The surface covered by this binder joined a nonpolar stretch of helix, several neighbouring strands and a rim of polar loops. It belonged to RsmD, a 16S rRNA (guanine(966)-N(2))-methyltransferase from Betaproteobacteria, and its partner was a helical minibinder of 74 residues. Nothing was measured experimentally; structures and binding effects alike were computational predictions.

Target sequence: MSRQQTELPKKVRIIGGVWRSRLLDVIDLPDLRPTTDRIRETLFNWLGQDLARLRCLDLFAGTGVLGFEAASRGAASVQLVEKNKKAYLGLTHNFAALQSSPVTGVVQIAQQDGLEFLKRQSAQSFDLIFIDPPFQDQALLNQALSESSRVCDPSSGGCIYVEFPSSRSLDEIKSLLPAWDCGKYLEAGQVKACLFVGRSD

Starting binder: MLTPRELARRFRRLIRAAARAGEPDSFFRRVGEEIARSFPPDLSGFDLETVRLIQRAAMLANILASTEDARPPR

The predicted pose of the binder on its target:
Amino acid sequence: MSRQQTELPKKVRIIGGVWRSRLLDVIDLPDLRPTTDRIRETLFNWLGQDLARLRCLDLFAGTGVLGFEAASRGAASVQLVEKNKKAYLGLTHNFAALQSSPVTGVVQIAQQDGLEFLKRQSAQSFDLIFIDPPFQDQALLNQALSESSRVCDPSSGGCIYVEFPSSRSLDEIKSLLPAWDCGKYLEAGQVKACLFVGRSD
Amino acid sequence: MLTPRELARRFRRLIRAAARAGEPDSFFRRVGEEIARSFPPDLSGFDLETVRLIQRAAMLANILASTEDARPPR
Repeated sequence: MSRQQTELPKKVRIIGGVWRSRLLDVIDLPDLRPTTDRIRETLFNWLGQDLARLRCLDLFAGTGVLGFEAASRGAASVQLVEKNKKAYLGLTHNFAALQSSPVTGVVQIAQQDGLEFLKRQSAQSFDLIFIDPPFQDQALLNQALSESSRVCDPSSGGCIYVEFPSSRSLDEIKSLLPAWDCGKYLEAGQVKACLFVGRSD
Repeated sequence: MLTPRELARRFRRLIRAAARAGEPDSFFRRVGEEIARSFPPDLSGFDLETVRLIQRAAMLANILASTEDARPPR
């Protein structure tokens, strides 16, 4: 069953890197939560200005702003994954527009279920994973966190970024990533976010 | 004299050991500054593995040095 949208498209901007100030079209879908500029600014202040040579995964890409930001900042590879066809087509449209200013890294966009994508990946395939699934599906978040620890190596400086609803505690999320510590944490409105780093042995 | 790769590995080990020991945010800020001074701003002369090691060390130091967010709830 489909729903008609009557609202004007919204825009989000890329903050830094080659694509700084470029605008991405956001597809207005019932489950697509707008990501605030403040959360993205804070995250990329934590990560730094230059992500050169890193292998990044935007597992539930949506508009792709996290993955495209990483590519803009020089990531060696960025894989964006999005299951929803309308959002996937929006991603491809946004990426085509950005290619007028090419980045040095490889950007790939896949229309696929995020959990199925993760299960097919080799261990230690990524250095940085963004996990921001629809808040309505917390079982998906839990499974994605559990699978991500294999594909992102905590012992070699890998990082996992996760957004989750304010109704869940950080301790619950931490229990799903026993090899990881919460390196940085923020709350903004009804969103909580944590950037996990590898636990020291 | 350490090669760039060996130096990057030492920074990573220092950061991991310091995190395990509970060093303050200011320690990691100083490490991030030292990483920046220890490698040229243009890394194009280094092989892929070395650049990746430098970037991961710098990223981890920057993450652990940040003081502007709320600390995780106890």

The binder's third helix supplied most of the starting interface. Its Met59, Leu60 and Ile63 covered a patch that included target Trp46, Leu47, Leu54 and Val197, while its Arg56 paired with target Asp127. The first helix and the tail reached the surrounding surface.

In the first round, R16L left predicted binding essentially unchanged. Arg16, in the binder's first helix, had hydrogen-bonded to the backbone of target Ser155. The leucine variant could not be placed reliably, and the starting design was retained.

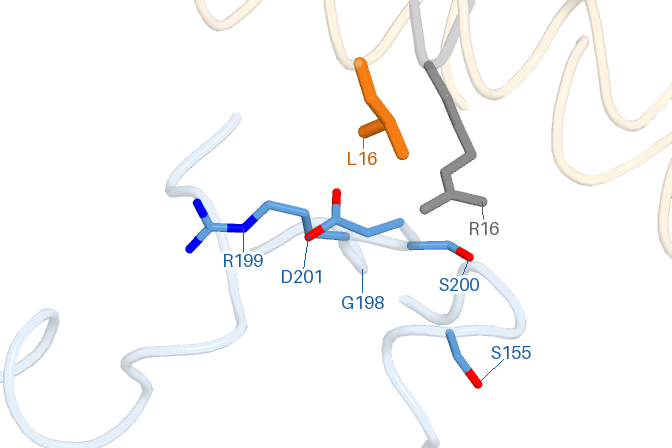
R16L near target Ser155 and Gly198 to Asp201, with the old side chain gray, the new one orange and target residues blue. These views use one predicted model apiece and draw its polar contacts as dashes; the text goes by what most predictions agree on, which may be fewer bonds.

Together, N62R and P72A made no appreciable difference to the score. Binder Asn62 had bonded to the backbone of target Asn45 and Trp46, and Pro72 in the tail had rested on target Cys182. The new contacts were uncertain, and neither replacement was kept.

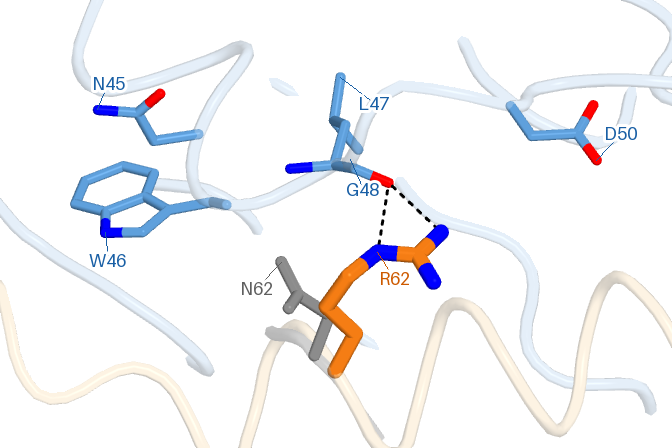
N62R beside target Asn45, Trp46, Leu47 and Asp50.

T67W was expected to hurt binding. The tail's Thr67 had only grazed target Lys184, and with no dependable placement for the tryptophan variant, the contacts offered no explanation.

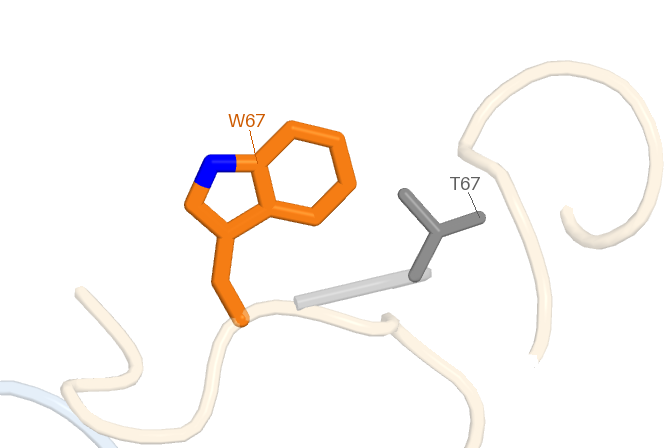
T67W laid onto the earlier design's pose, with no target residue near enough to draw.

Q55R scored level with the start and was set aside. Gln55, in the third helix, had lain against target Ala52 and Leu54; where the arginine would sit remained unclear.

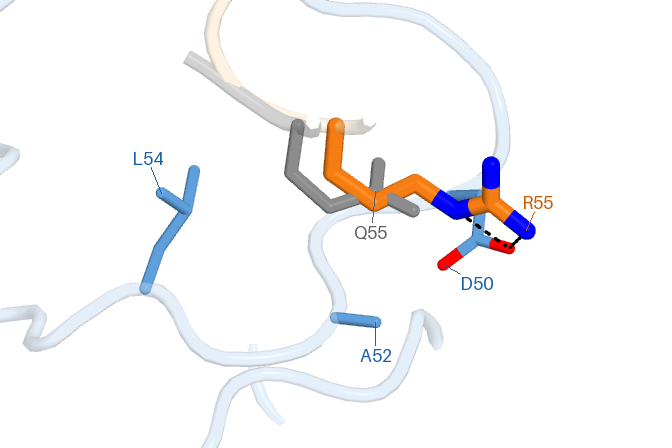
Q55R with target Asp50, Ala52 and Leu54.

With A70S, the modelled interface improved greatly. Ala70 in the tail had merely brushed target Tyr185. Serine paired backbone to backbone with that residue, lay along the strand through Leu186 and hydrogen-bonded to the backbone of target Glu187. Binder Glu68 and Arg71 also gained hydrogen bonds, although Ser66 and Pro73 gave up contacts. A polar side chain probably helped the tail settle against the strand's exposed backbone. This became the best design so far.

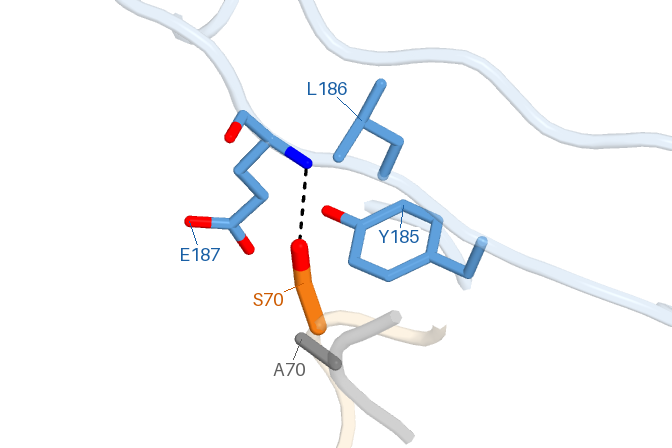
A70S alongside target Tyr185, Leu186 and Glu187.

The next round combined L43F and V51Q and was predicted to strengthen binding. In the third helix, Gln51 kept valine's contact with target Arg53 and added a hydrogen bond, as an amide can and a hydrocarbon cannot. Neither residue at binder loop position 43 touched the target consistently. The new bond was a plausible cause, but the replacements were never separated, and both were carried forward.

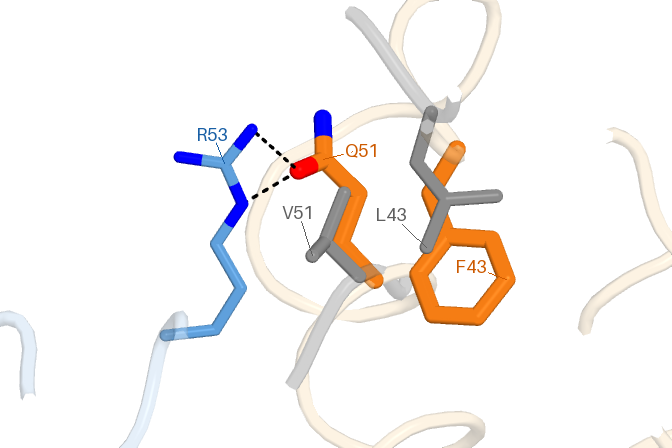
V51Q and L43F with target Arg53.

R52H was far inferior by the score. From the third helix, Arg52 had stretched along target Arg55 to form a salt bridge with target Asp127. Histidine touched only target Arg53, preserving a bond to its backbone. The shorter, mostly neutral ring apparently lacked the reach this site favored.

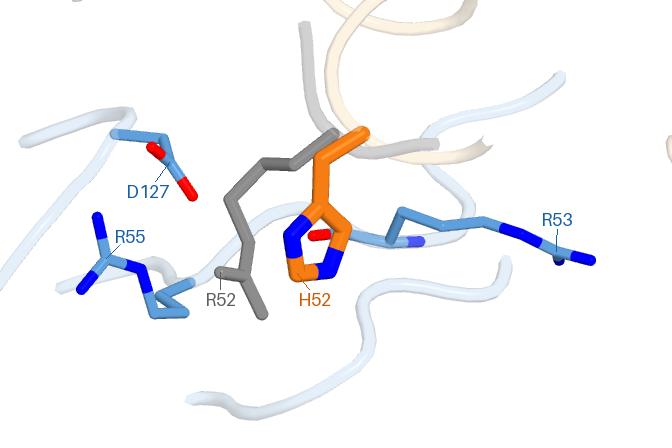
R52H among target Arg53, Arg55 and Asp127.

The modelled interface deteriorated sharply with L64V. Leu64, late in the third helix, had rested on target Gly183, whereas valine made no lasting contact, and neighbouring Ile63 lost its packing against target Trp46. Because glycine offers no side chain to meet a partner halfway, leucine's extra length may have been needed.

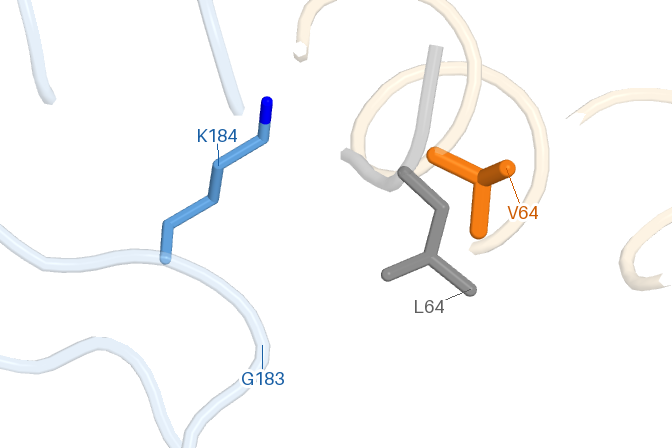
L64V near target Gly183 and Lys184.

D42T was predicted to weaken binding. Asp42, in a binder loop, had scarcely reached target Arg53, and threonine found no steady partner. Such sparse contacts explained little, though a longer-range attraction between opposite charges may have been lost.

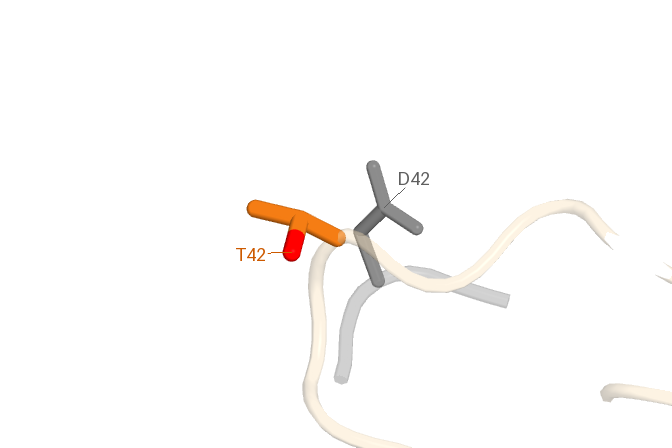
D42T with the old binder laid onto the new pose and no target residue within drawing range.

E68F was expected to hurt considerably. The tail's Glu68 had touched target Thr42 and hydrogen-bonded to target Asn45. Phenylalanine kept a main-chain bond to target Trp46 but could only lean on Asn45, and binder Arg16, Arg52 and Ile63 each lost a hydrogen bond. The cost may have reflected this wider disturbance as well as the missing carboxylate.

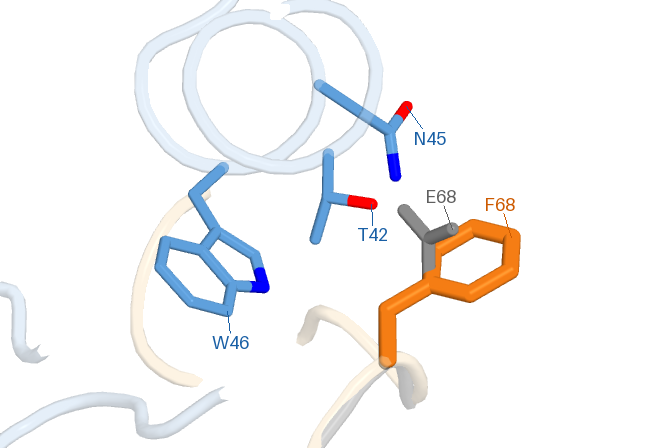
E68F beside target Thr42, Asn45 and Trp46.

R12I proved superior by the score. In the first helix, Arg12 had bonded to the backbone of target Ser155 and touched Ser156. Isoleucine surrendered the bond but fitted against both Ser156 and Gly157, while binder Arg16 gained a bond to the backbone of target Gly198. Compact packing seemed to suit this target loop, and Ile12 joined the best design so far.

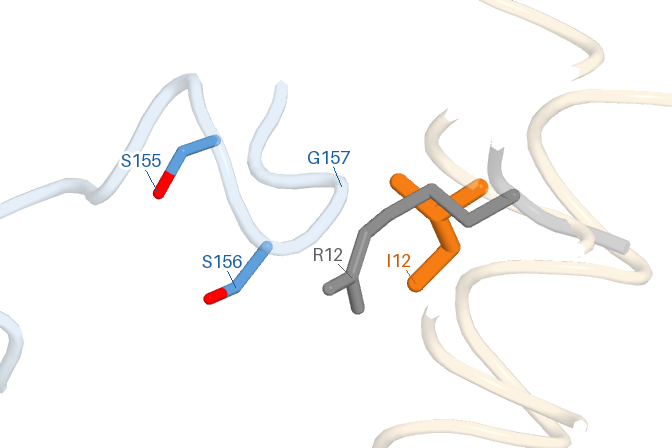
R12I against target Ser155, Ser156 and Gly157.

Reversing a charge with R52D made the modelled interface deteriorate. Binder Arg52 now lay against target Arg53 and Arg55, without its earlier salt bridge. Aspartate paired with Arg53 but lost touch with Arg55, and binder Phe43, which had come to rest on Arg53, lost that contact. Packing by a long side chain appeared to matter more here than matching charges.

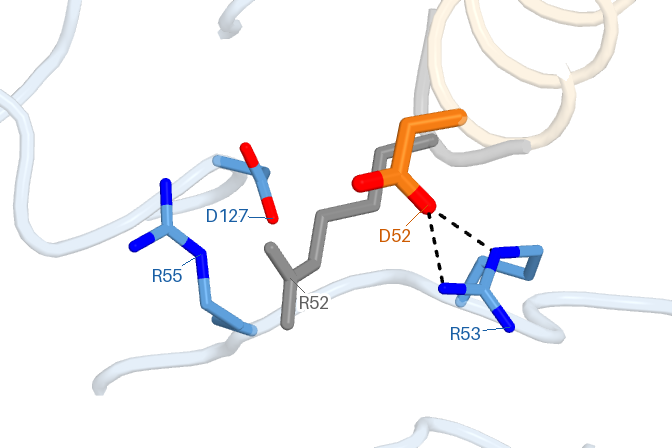
R52D with target Arg53, Arg55 and Asp127.

F43W with E68Y left the prediction about where it stood. Tryptophan rested on target Arg53 as phenylalanine had. Tyrosine retained the main-chain bond to target Trp46 but lost glutamate's contacts with target Thr42 and Asn45. An aromatic ring at binder position 68 was thus tolerated in this combination, though compensation by the tryptophan could not be excluded. Neither was adopted.

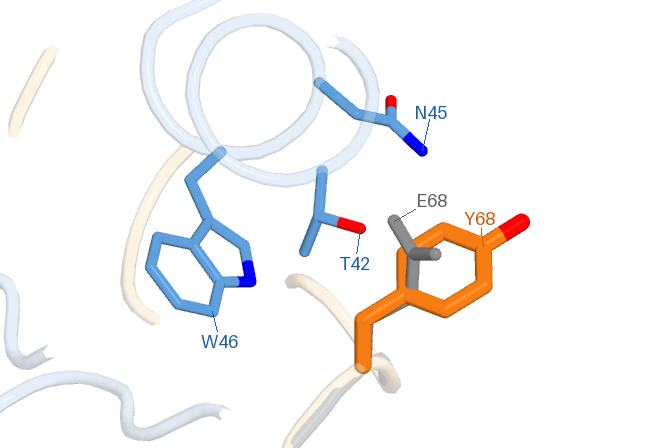
E68Y near target Thr42, Asn45 and Trp46.

R52W was predicted to weaken binding severely. Tryptophan kept arginine's contact with target Arg53 but exchanged target Arg55 for Ser156, while binder Gln55 lost its packing on target Arg53 and Leu54. Like histidine and aspartate, it failed to lie along target Arg55, suggesting that bulk was no substitute for flexible length.

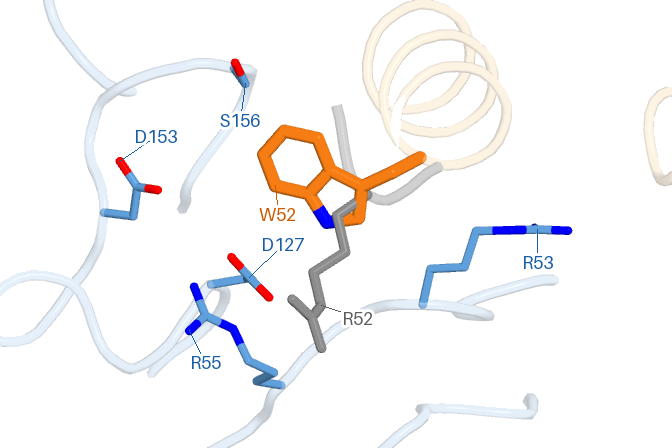
R52W among target Arg53, Arg55, Asp127 and Ser156.

The pair R56N and S70L was inferior to the best design so far by the score. In the third helix, Asn56 reduced the salt bridge with target Asp127 to a hydrogen bond. In the tail, Leu70 touched target Arg38, Leu186 and Ala188 but lacked serine's bonds to target Tyr185 and Glu187. Either loss could have been responsible.

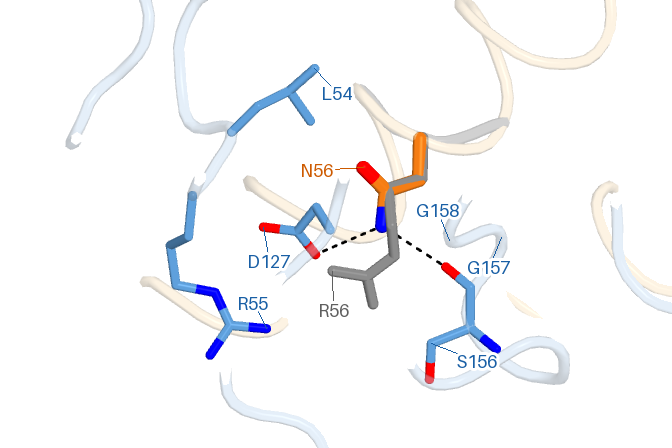
R56N with target Arg55, Asp127, Ser156 and Gly157.

M59E caused a large deterioration in the modelled interface. Met59, central to the third helix, had nestled among target Leu47, Leu54 and Cys159; glutamate reached only Leu47. Placing a carboxylate on this nonpolar patch probably sacrificed both packing and hydration, with no opposite charge to repay the cost.

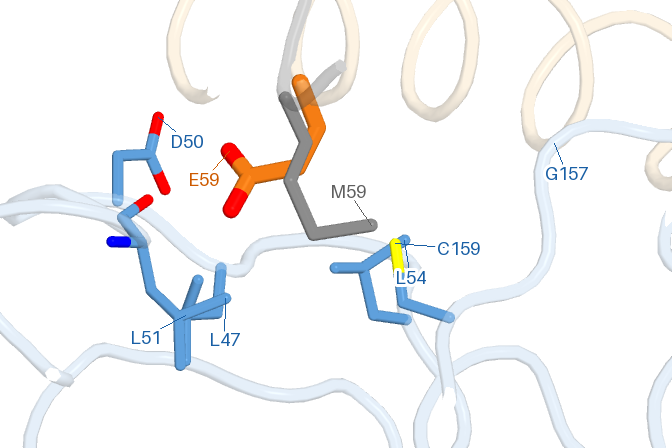
M59E among target Leu47, Leu54 and Cys159.

Combining R16L and S70E had no clear effect on predicted binding. Leu16 traded arginine's hydrogen bonds to the target backbone for packing alone, against target Ser155, Val197 and Gly198. Glu70 preserved serine's bonds to the strand and added a salt bridge with target Arg38. Gains and losses may have cancelled, and the pair was not kept.

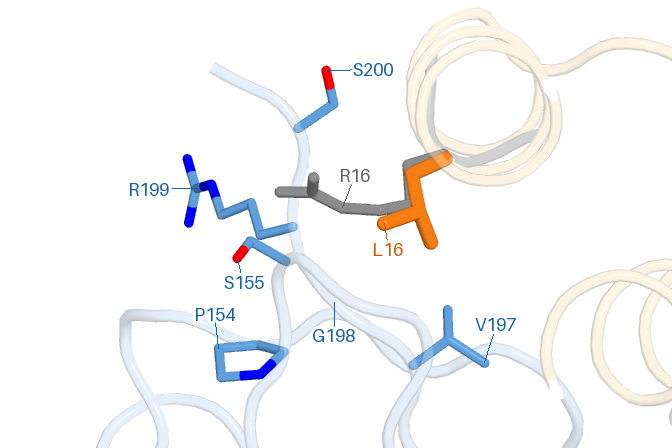
R16L beside target Pro154, Ser155 and Val197 to Ser200.

The best design overall carried R12I, L43F, V51Q and A70S, and was far superior to the start by the score.

Its sequence: MLTPRELARRFIRLIRAAARAGEPDSFFRRVGEEIARSFPPDFSGFDLETQRLIQRAAMLANILASTEDSRPPR

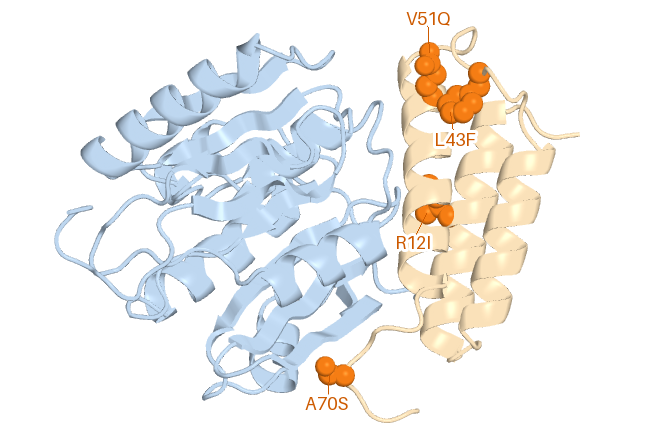
The whole final complex, with the target pale blue, the binder pale orange and side chains that differ from the start as orange spheres.

The predictions favored a binder whose third helix laid nonpolar side chains on the target's hydrophobic patch: Met59, Leu60 and Ile63, with Leu64 long enough to reach target Gly183. Beside this core, the preferred design offered long polar residues, with Gln51 bonding to target Arg53, Arg52 lying along target Arg53 and Arg55, and Arg56 pairing with target Asp127. Of those three, only Arg52 was tested alone.

At the margins, the predictions favored compact, nonpolar isoleucine at binder position 12 and a polar residue at position 70 that could bond along the target strand from Tyr185 to Glu187, with serine the best supported. They argued against a negative charge at binder position 59, a shorter side chain at 64, a ring or a short acid at 52 and phenylalanine at 68, and, for less evident reasons, against threonine at 42 and tryptophan at 67.